# Mutating a minibinder against NADH-quinone oxidoreductase subunit C

The target is NADH-quinone oxidoreductase subunit C from Apibacter.

Target sequence: MDNEYVSQLLKNKFEGEILRIYEPDGILTIEFKKEILLSLVKFIKQHEIKIDFLTDICGIHYPYHTQAELGVIYHLHSFSNNFRIRLKTFFSDNNPEIDSLTSIYKSANWQERETFDFYGIRFKGHPNLVRILNDETMKYHPLLKQYHLEDTTRTDKDDAMFGR

Starting binder: GHNVKVKIVNVIVDGDETFYFIRIEDERGHIRYMRIRVVKDGDPLYYRIWVKLMSKKAIYTYPYRVRRSDLDEFLIWALKYYVN

This is the structural model for those sequences.
Amino acid sequence: MDNEYVSQLLKNKFEGEILRIYEPDGILTIEFKKEILLSLVKFIKQHEIKIDFLTDICGIHYPYHTQAELGVIYHLHSFSNNFRIRLKTFFSDNNPEIDSLTSIYKSANWQERETFDFYGIRFKGHPNLVRILNDETMKYHPLLKQYHLEDTTRTDKDDAMFGR
Amino acid sequence: GHNVKVKIVNVIVDGDETFYFIRIEDERGHIRYMRIRVVKDGDPLYYRIWVKLMSKKAIYTYPYRVRRSDLDEFLIWALKYYVN
Repeated sequence: MDNEYVSQLLKNKFEGEILRIYEPDGILTIEFKKEILLSLVKFIKQHEIKIDFLTDICGIHYPYHTQAELGVIYHLHSFSNNFRIRLKTFFSDNNPEIDSLTSIYKSANWQERETFDFYGIRFKGHPNLVRILNDETMKYHPLLKQYHLEDTTRTDKDDAMFGR
Repeated sequence: GHNVKVKIVNVIVDGDETFYFIRIEDERGHIRYMRIRVVKDGDPLYYRIWVKLMSKKAIYTYPYRVRRSDLDEFLIWALKYYVN
């Protein structure tokens, strides 16, 4: 399983819905229209690519990207094919909403609550979309750029002690 | 960092996975958040463990591979390592 094969497959299957394809650090990265999220994810899970693991859901905020201020980045993996894919989609911060992946990946439940908690992105069809980190009385979403949290530059620490 | 406050604010056990959601407050009152995801798949002697620091950057991390018998030591280590 390689990036060129999967890239060509997705271009052909979702013609016009794939906006960008690129490979930061060798990881195939697909920018796509949010409306195809469920179809795209179901396809790559059911296909011989076998994307069966949702590794992470990250929010992202570009306040100056008009009509595309907020986004979600999905990190996904096929352990059987030793293949990773990153899916990115962006949308307006005016009513920021995207379909939930909880019908496809069990772990999407907790990761979507995390993203909602920090960014205010709503996941349509989520069974119980409430905060998971911050107190329910908090009136803001702390990873939006207008709110200041300390930069966690420590994420690039050497962690070889436990086999990395 | 000797006066850093660390609190596990939520623990979600869901099938073969456990999520630890962690709040970190430094001496100046600045708040950071961390998540540890422990997954019991693959080799029965091991966990795959992802540690995520919440930040304004999108950051992808690779898993640690940790013997199941070492889980408590790993959790203590991770809390100390990522706090300091």

All structures and binding effects here are computed rather than measured, so they may be mistaken.

## Round 1: isoleucine 31 to phenylalanine

Q: What does a ring at this position in the binder's third strand do?

A: Predicted binding is essentially unchanged, so the starting design remains the baseline. Ile31 has no stable contact, while Phe31 hydrogen-bonds to the target's Leu149. That bond joins two backbones and does not use the ring.

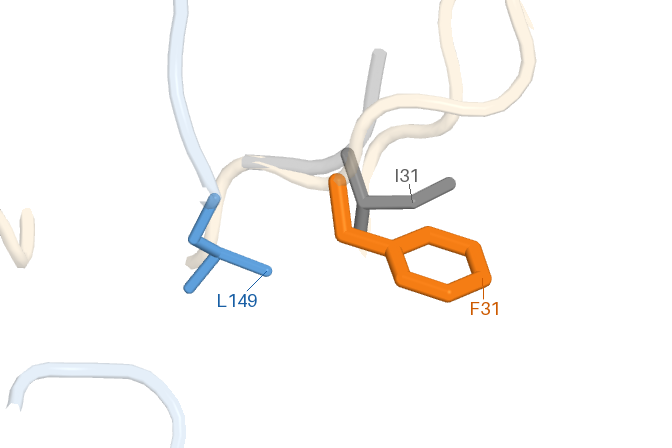
Isoleucine 31 to phenylalanine beside target Leu149, with the old side chain gray, the new one orange and target residues blue. The close-ups each come from a single predicted structure, whose polar contacts are dashed; only those that persist from model to model count as bonds in the text.

## Round 2: arginine 37 to glutamate, methionine 54 to serine, proline 63 to valine

Q: How do these mutations in binder strands three, four and five fare?

A: They are predicted to weaken binding and are dropped. Arg37 lies against the target's Phe53 and hydrogen-bonds to Ser107 and the backbone of Leu54 and Thr55; glutamate loses all this. Ser54 keeps only target Phe118 of methionine's three partners. Val63 gains a backbone bond to target Lys157, and the binder shifts. The losses probably outweigh that gain.

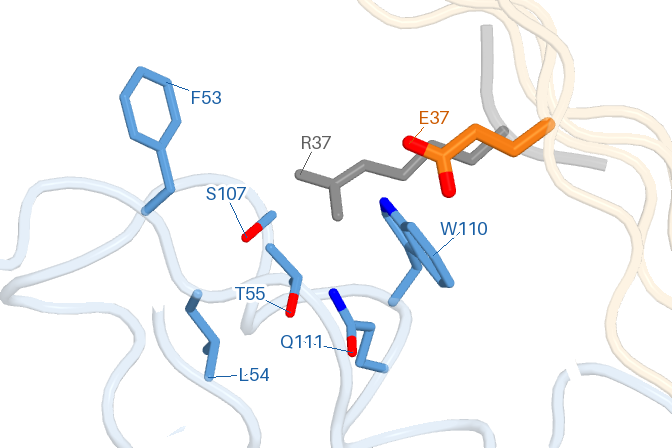
Arginine 37 to glutamate, with target Phe53, Leu54, Thr55 and Ser107.

## Round 3: arginine 37 to tryptophan, lysine 56 to arginine, tyrosine 62 to asparagine

Q: What follows from mutating two binder strands and a loop together?

A: The variant underperforms by a wide margin in silico and is discarded. Trp37 rests on the target's Leu54, Thr55 and Ser107 without arginine's hydrogen bonds. Arg56 bonds to the backbone of target Lys145 but brings like charges together. Asn62 trades packing on target Arg84 for a hydrogen bond and loses a bond to Arg164. No single cause is isolated.

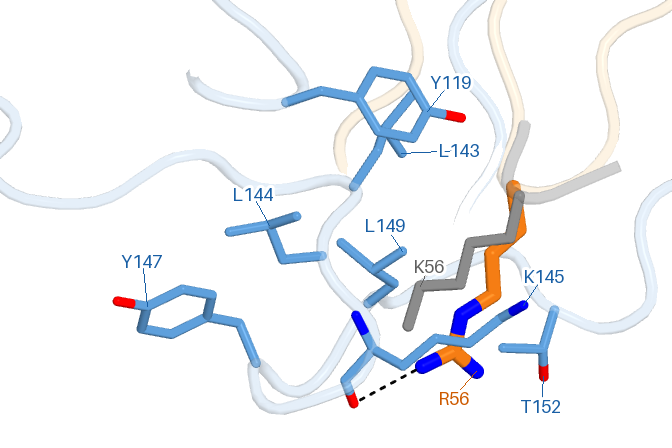
Lysine 56 to arginine, with target Leu143, Lys145 and Leu149.

## Round 4: phenylalanine 19 to tryptophan, lysine 56 to proline

Q: How does the binder respond to a larger ring in strand two and a stiffer loop?

A: The pair is predicted to strengthen binding and enters the baseline. Trp19 meets the same target helix residues as phenylalanine: Ser107, Trp110 and Gln111. Lys56 only grazes the target, and Pro56 has no stable contact. Fuller coverage of the helix or a steadier loop could be responsible.

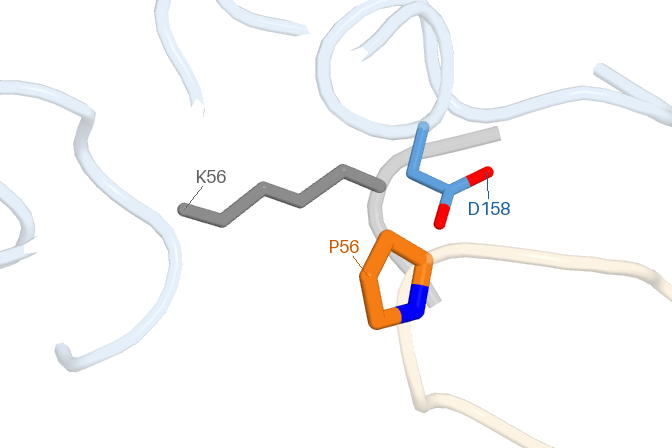
Lysine 56 to proline near target Asp158, with the old binder overlaid on the new pose.

## Round 5: asparagine 10 to tyrosine, arginine 48 to isoleucine

Q: What happens when binder strands one and four become more hydrophobic?

A: Binding is predicted to weaken, and the baseline stands. Tyr10 leans on the target's Ile132 but lacks asparagine's hydrogen bond to its backbone. Ile48 loses arginine's contact with target Phe79, and the binder moves. Either loss could matter.

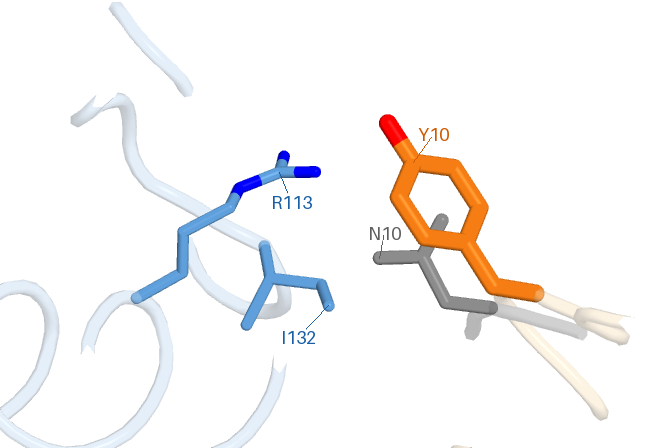
Asparagine 10 to tyrosine, with target Arg113 and Ile132.

## Round 6: aspartate 70 to serine, glutamate 73 to arginine, valine 83 to alanine

Q: What comes of three mutations in the binder's helix?

A: This version outperforms the baseline in silico and replaces it. None of these positions holds a stable contact before or after, so contacts do not explain the gain. Removing two acidic side chains and adding a basic one might act through overall charge.

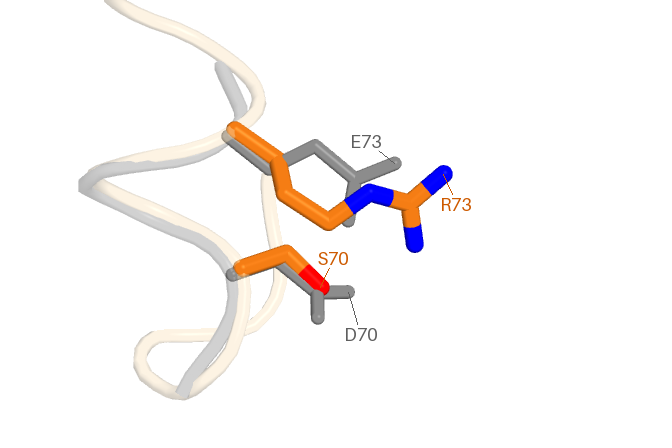
Aspartate 70 to serine and glutamate 73 to arginine, with no target residue close enough to draw.

## Round 7: arginine 35 to lysine

Q: What is the effect of exchanging positive residues in the binder's third strand?

A: Lysine is predicted to weaken binding sharply, so arginine stays. Both form salt bridges with the target's Asp56 and Glu114, but the binder shifts with lysine. Arginine's broad, flat tip may hold the two acids in a geometry that lysine's single amino group cannot.

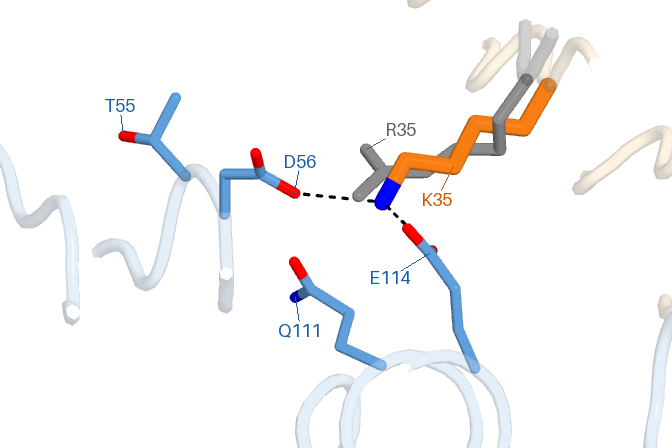
Arginine 35 to lysine, with target Asp56 and Glu114.

## Round 8: tryptophan 19 to phenylalanine, arginine 73 to glutamate

Q: What if these two binder positions return to their starting residues?

A: The reversal underperforms in silico and is not kept. Phe19 still touches the target's Ser107, Trp110 and Gln111, position 73 still has no stable contact, and the pose moves. This fits a benefit from Trp19, Arg73 or both, without separating them.

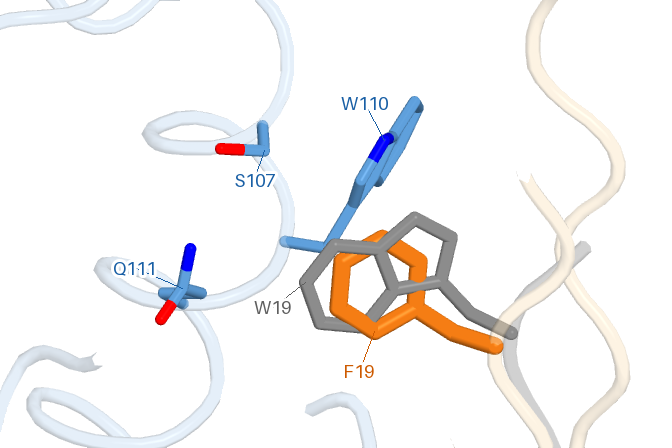
Tryptophan 19 to phenylalanine, with target Ser107, Trp110 and Gln111.

## Round 9: tyrosine 62 to arginine

Q: How does a positive charge in the binder's fifth strand fare?

A: It is predicted to weaken binding, so tyrosine remains. Tyr62 has no stable contact in this baseline, while Arg62 makes a backbone hydrogen bond with the target's Arg164. Elsewhere, binder Asn10 and Phe21 lose packing on target Ile132 and Trp110, although other contacts form. The cause is unclear.

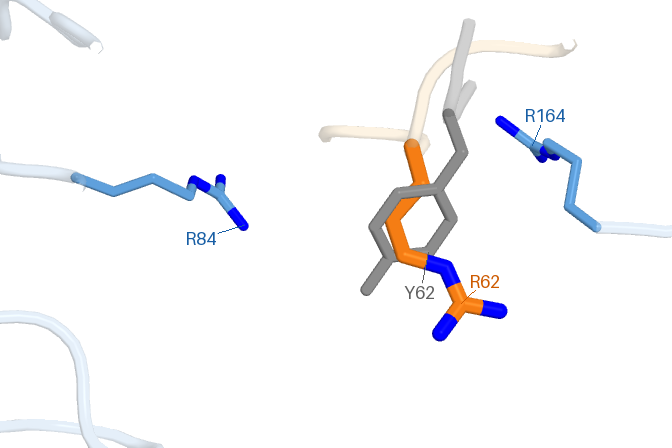
Tyrosine 62 to arginine, with target Arg84 and Arg164.

## Round 10: lysine 52 to aspartate, alanine 58 to methionine

Q: What do a charge reversal in binder strand four and added bulk in strand five do?

A: The pair underperforms severely in silico and is dropped. No reliable bound arrangement emerges. In the baseline, Lys52 forms salt bridges with the target's Asp56 and Glu114 and bonds to the Ile57 backbone, while Ala58 has no stable contact. Aspartate would probably repel those acids, though methionine may contribute too.

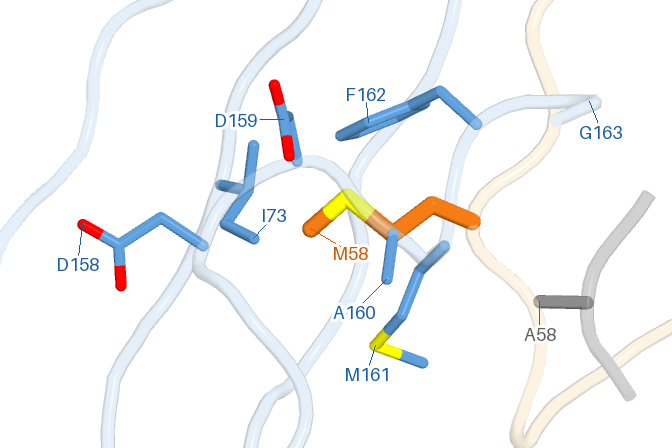
Alanine 58 to methionine near target Asp158 through Gly163, with the variant overlaid on the baseline pose.

## Round 11: arginine 32 to serine

Q: What does shortening this side chain in the binder's third strand do?

A: Serine is predicted to strengthen binding and joins the baseline. Neither residue holds a stable contact, though binder Pro56 now settles against the target's Leu143. In the starting design Arg32 sits near target Arg154, so relief of repulsion is possible, but the contacts give no firm explanation.

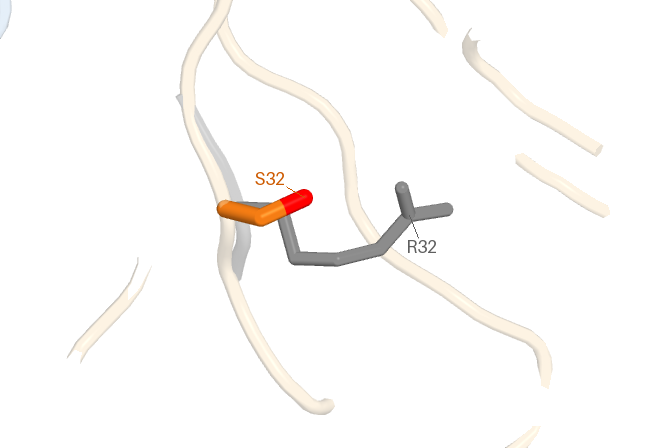
Arginine 32 to serine, with no target residue close enough to draw.

## Round 12: phenylalanine 21 to arginine, isoleucine 22 to valine, arginine 23 to phenylalanine

Q: How do three consecutive mutations in the binder's second strand turn out?

A: They are predicted to weaken binding greatly, and none is kept. Arg21 still meets the target's Ile132 and Leu133, but a charge probably suits this greasy patch less than a ring does. Positions 22 and 23 lose their faint contacts. The binder shifts, breaking its Asp14 salt bridge to target Lys106 and its Tyr33 hydrogen bond to target Asn134.

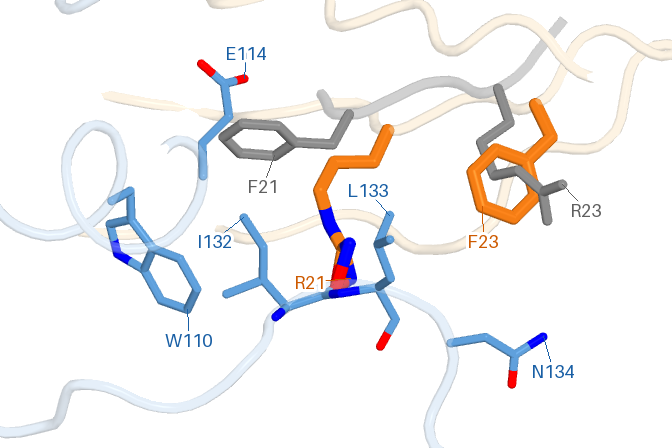
Phenylalanine 21 to arginine and arginine 23 to phenylalanine, with target Ile132, Leu133 and Asn134.

## Round 13: arginine 37 to glutamine

Q: What happens with a neutral, polar residue here in the binder's third strand?

A: Glutamine heavily underperforms in silico, so arginine is retained. Gln37 just brushes the target's Thr55, giving up the packing on Phe53 and the bonds to the Leu54 and Thr55 backbone. This lone mutation suggests that arginine's reach and multiple hydrogen-bond donors matter, consistent with the glutamate and tryptophan variants.

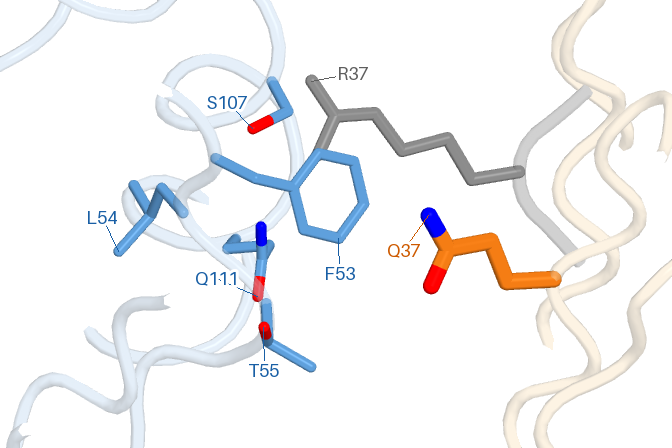
Arginine 37 to glutamine, with target Phe53, Leu54 and Thr55.

## Round 14: isoleucine 12 to valine, proline 56 to lysine, alanine 83 to glycine

Q: What results from mutating the binder's first strand, loop and helix together?

A: Predicted binding holds about level, and the baseline stays. Val12 keeps the target's Trp110 but loses Ile132. Lys56 keeps target Leu143 and exchanges proline's contact with His148 for a bond to the Leu144 backbone. Position 83 remains without stable contact. The effects may be small or may cancel.

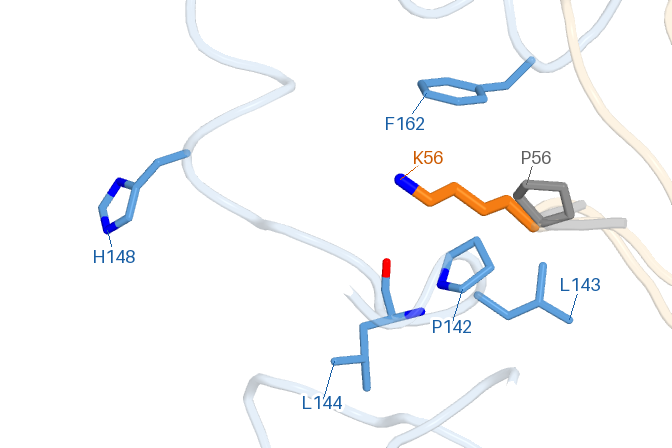
Proline 56 to lysine, with target Leu143, Leu144 and His148.

## Round 15: asparagine 10 to arginine

Q: How does a long, charged residue fare in the binder's first strand?

A: It performs about as well in silico and is not adopted. Arg10 preserves the hydrogen bond to the target's Ile132 backbone, which the tyrosine variant loses. It also packs against Ile132, but repulsion from nearby target Arg113 may offset that.

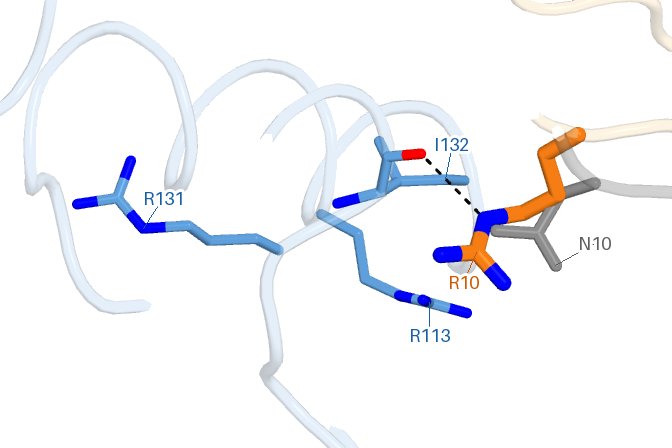
Asparagine 10 to arginine, with target Arg113 and Ile132.

## Round 16: isoleucine 22 to glycine, arginine 37 to glutamine, proline 56 to lysine

Q: What does this combination in binder strands two and three and the loop do?

A: It is predicted to weaken binding and is set aside. Gln37 again loses arginine's hold on the target's Phe53, Leu54 and Thr55. Gly22, like isoleucine, grazes target Leu133, and Lys56 keeps Leu143 but not His148. The binder shifts and loses its salt bridge to target Lys106. Glutamine is the likely culprit, but the contacts do not explain why the drop is smaller than in round 13.

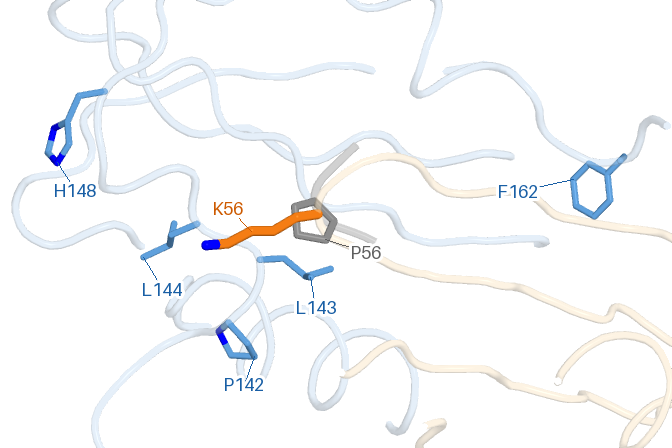
Proline 56 to lysine, with target Leu143, Leu144 and His148.

## The final design

The best design is the baseline from round 11, carrying Trp19, Ser32, Pro56, Ser70, Arg73 and Ala83. It far outperforms the starting binder in silico, and its interface is predicted with confidence.

Final binder: GHNVKVKIVNVIVDGDETWYFIRIEDERGHISYMRIRVVKDGDPLYYRIWVKLMSPKAIYTYPYRVRRSSLDRFLIWALKYYAN

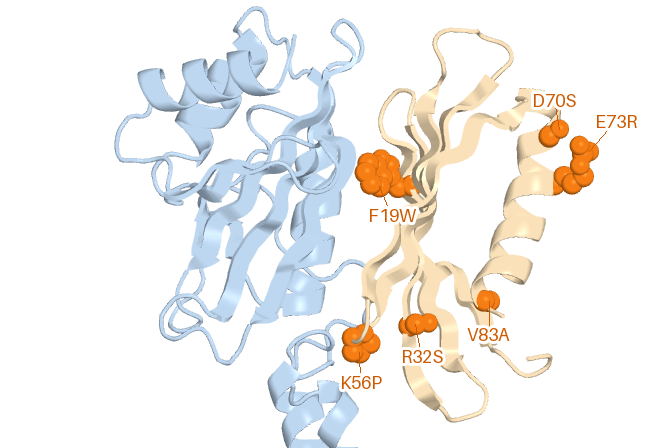
The final complex, with the target pale blue, the binder pale orange and side chains that differ from the start as orange spheres.

## What this target wants from a binder

The predictions favor a binder sheet with three positive residues. Binder Arg35 and Lys52 pair with the target's Asp56 and Glu114, while binder Arg37 bonds to the backbone of target Leu54 and Thr55. Single mutations support arginine at 35 and 37; the evidence for Lys52 comes from a double mutation.

Around these, the models favor hydrophobic cover. Binder Ile12 and Trp19 meet target Trp110, Phe21 covers Ile132 and Leu133, Tyr33 and Met54 meet Phe118, and Trp50 lies on Phe53 and Phe79. A hydrogen-bond donor at binder position 10 reaches the target's Ile132 backbone, and binder Asp14 pairs with target Lys106. Away from the contacts, the predictions prefer serine to arginine at binder position 32 and accept a less acidic helix.

They argue against replacing binder Arg37 or exchanging Arg35 even for lysine. With less certainty, they also disfavor an acid at 52, a charge at 21, and trading hydrogen bonds for bulk.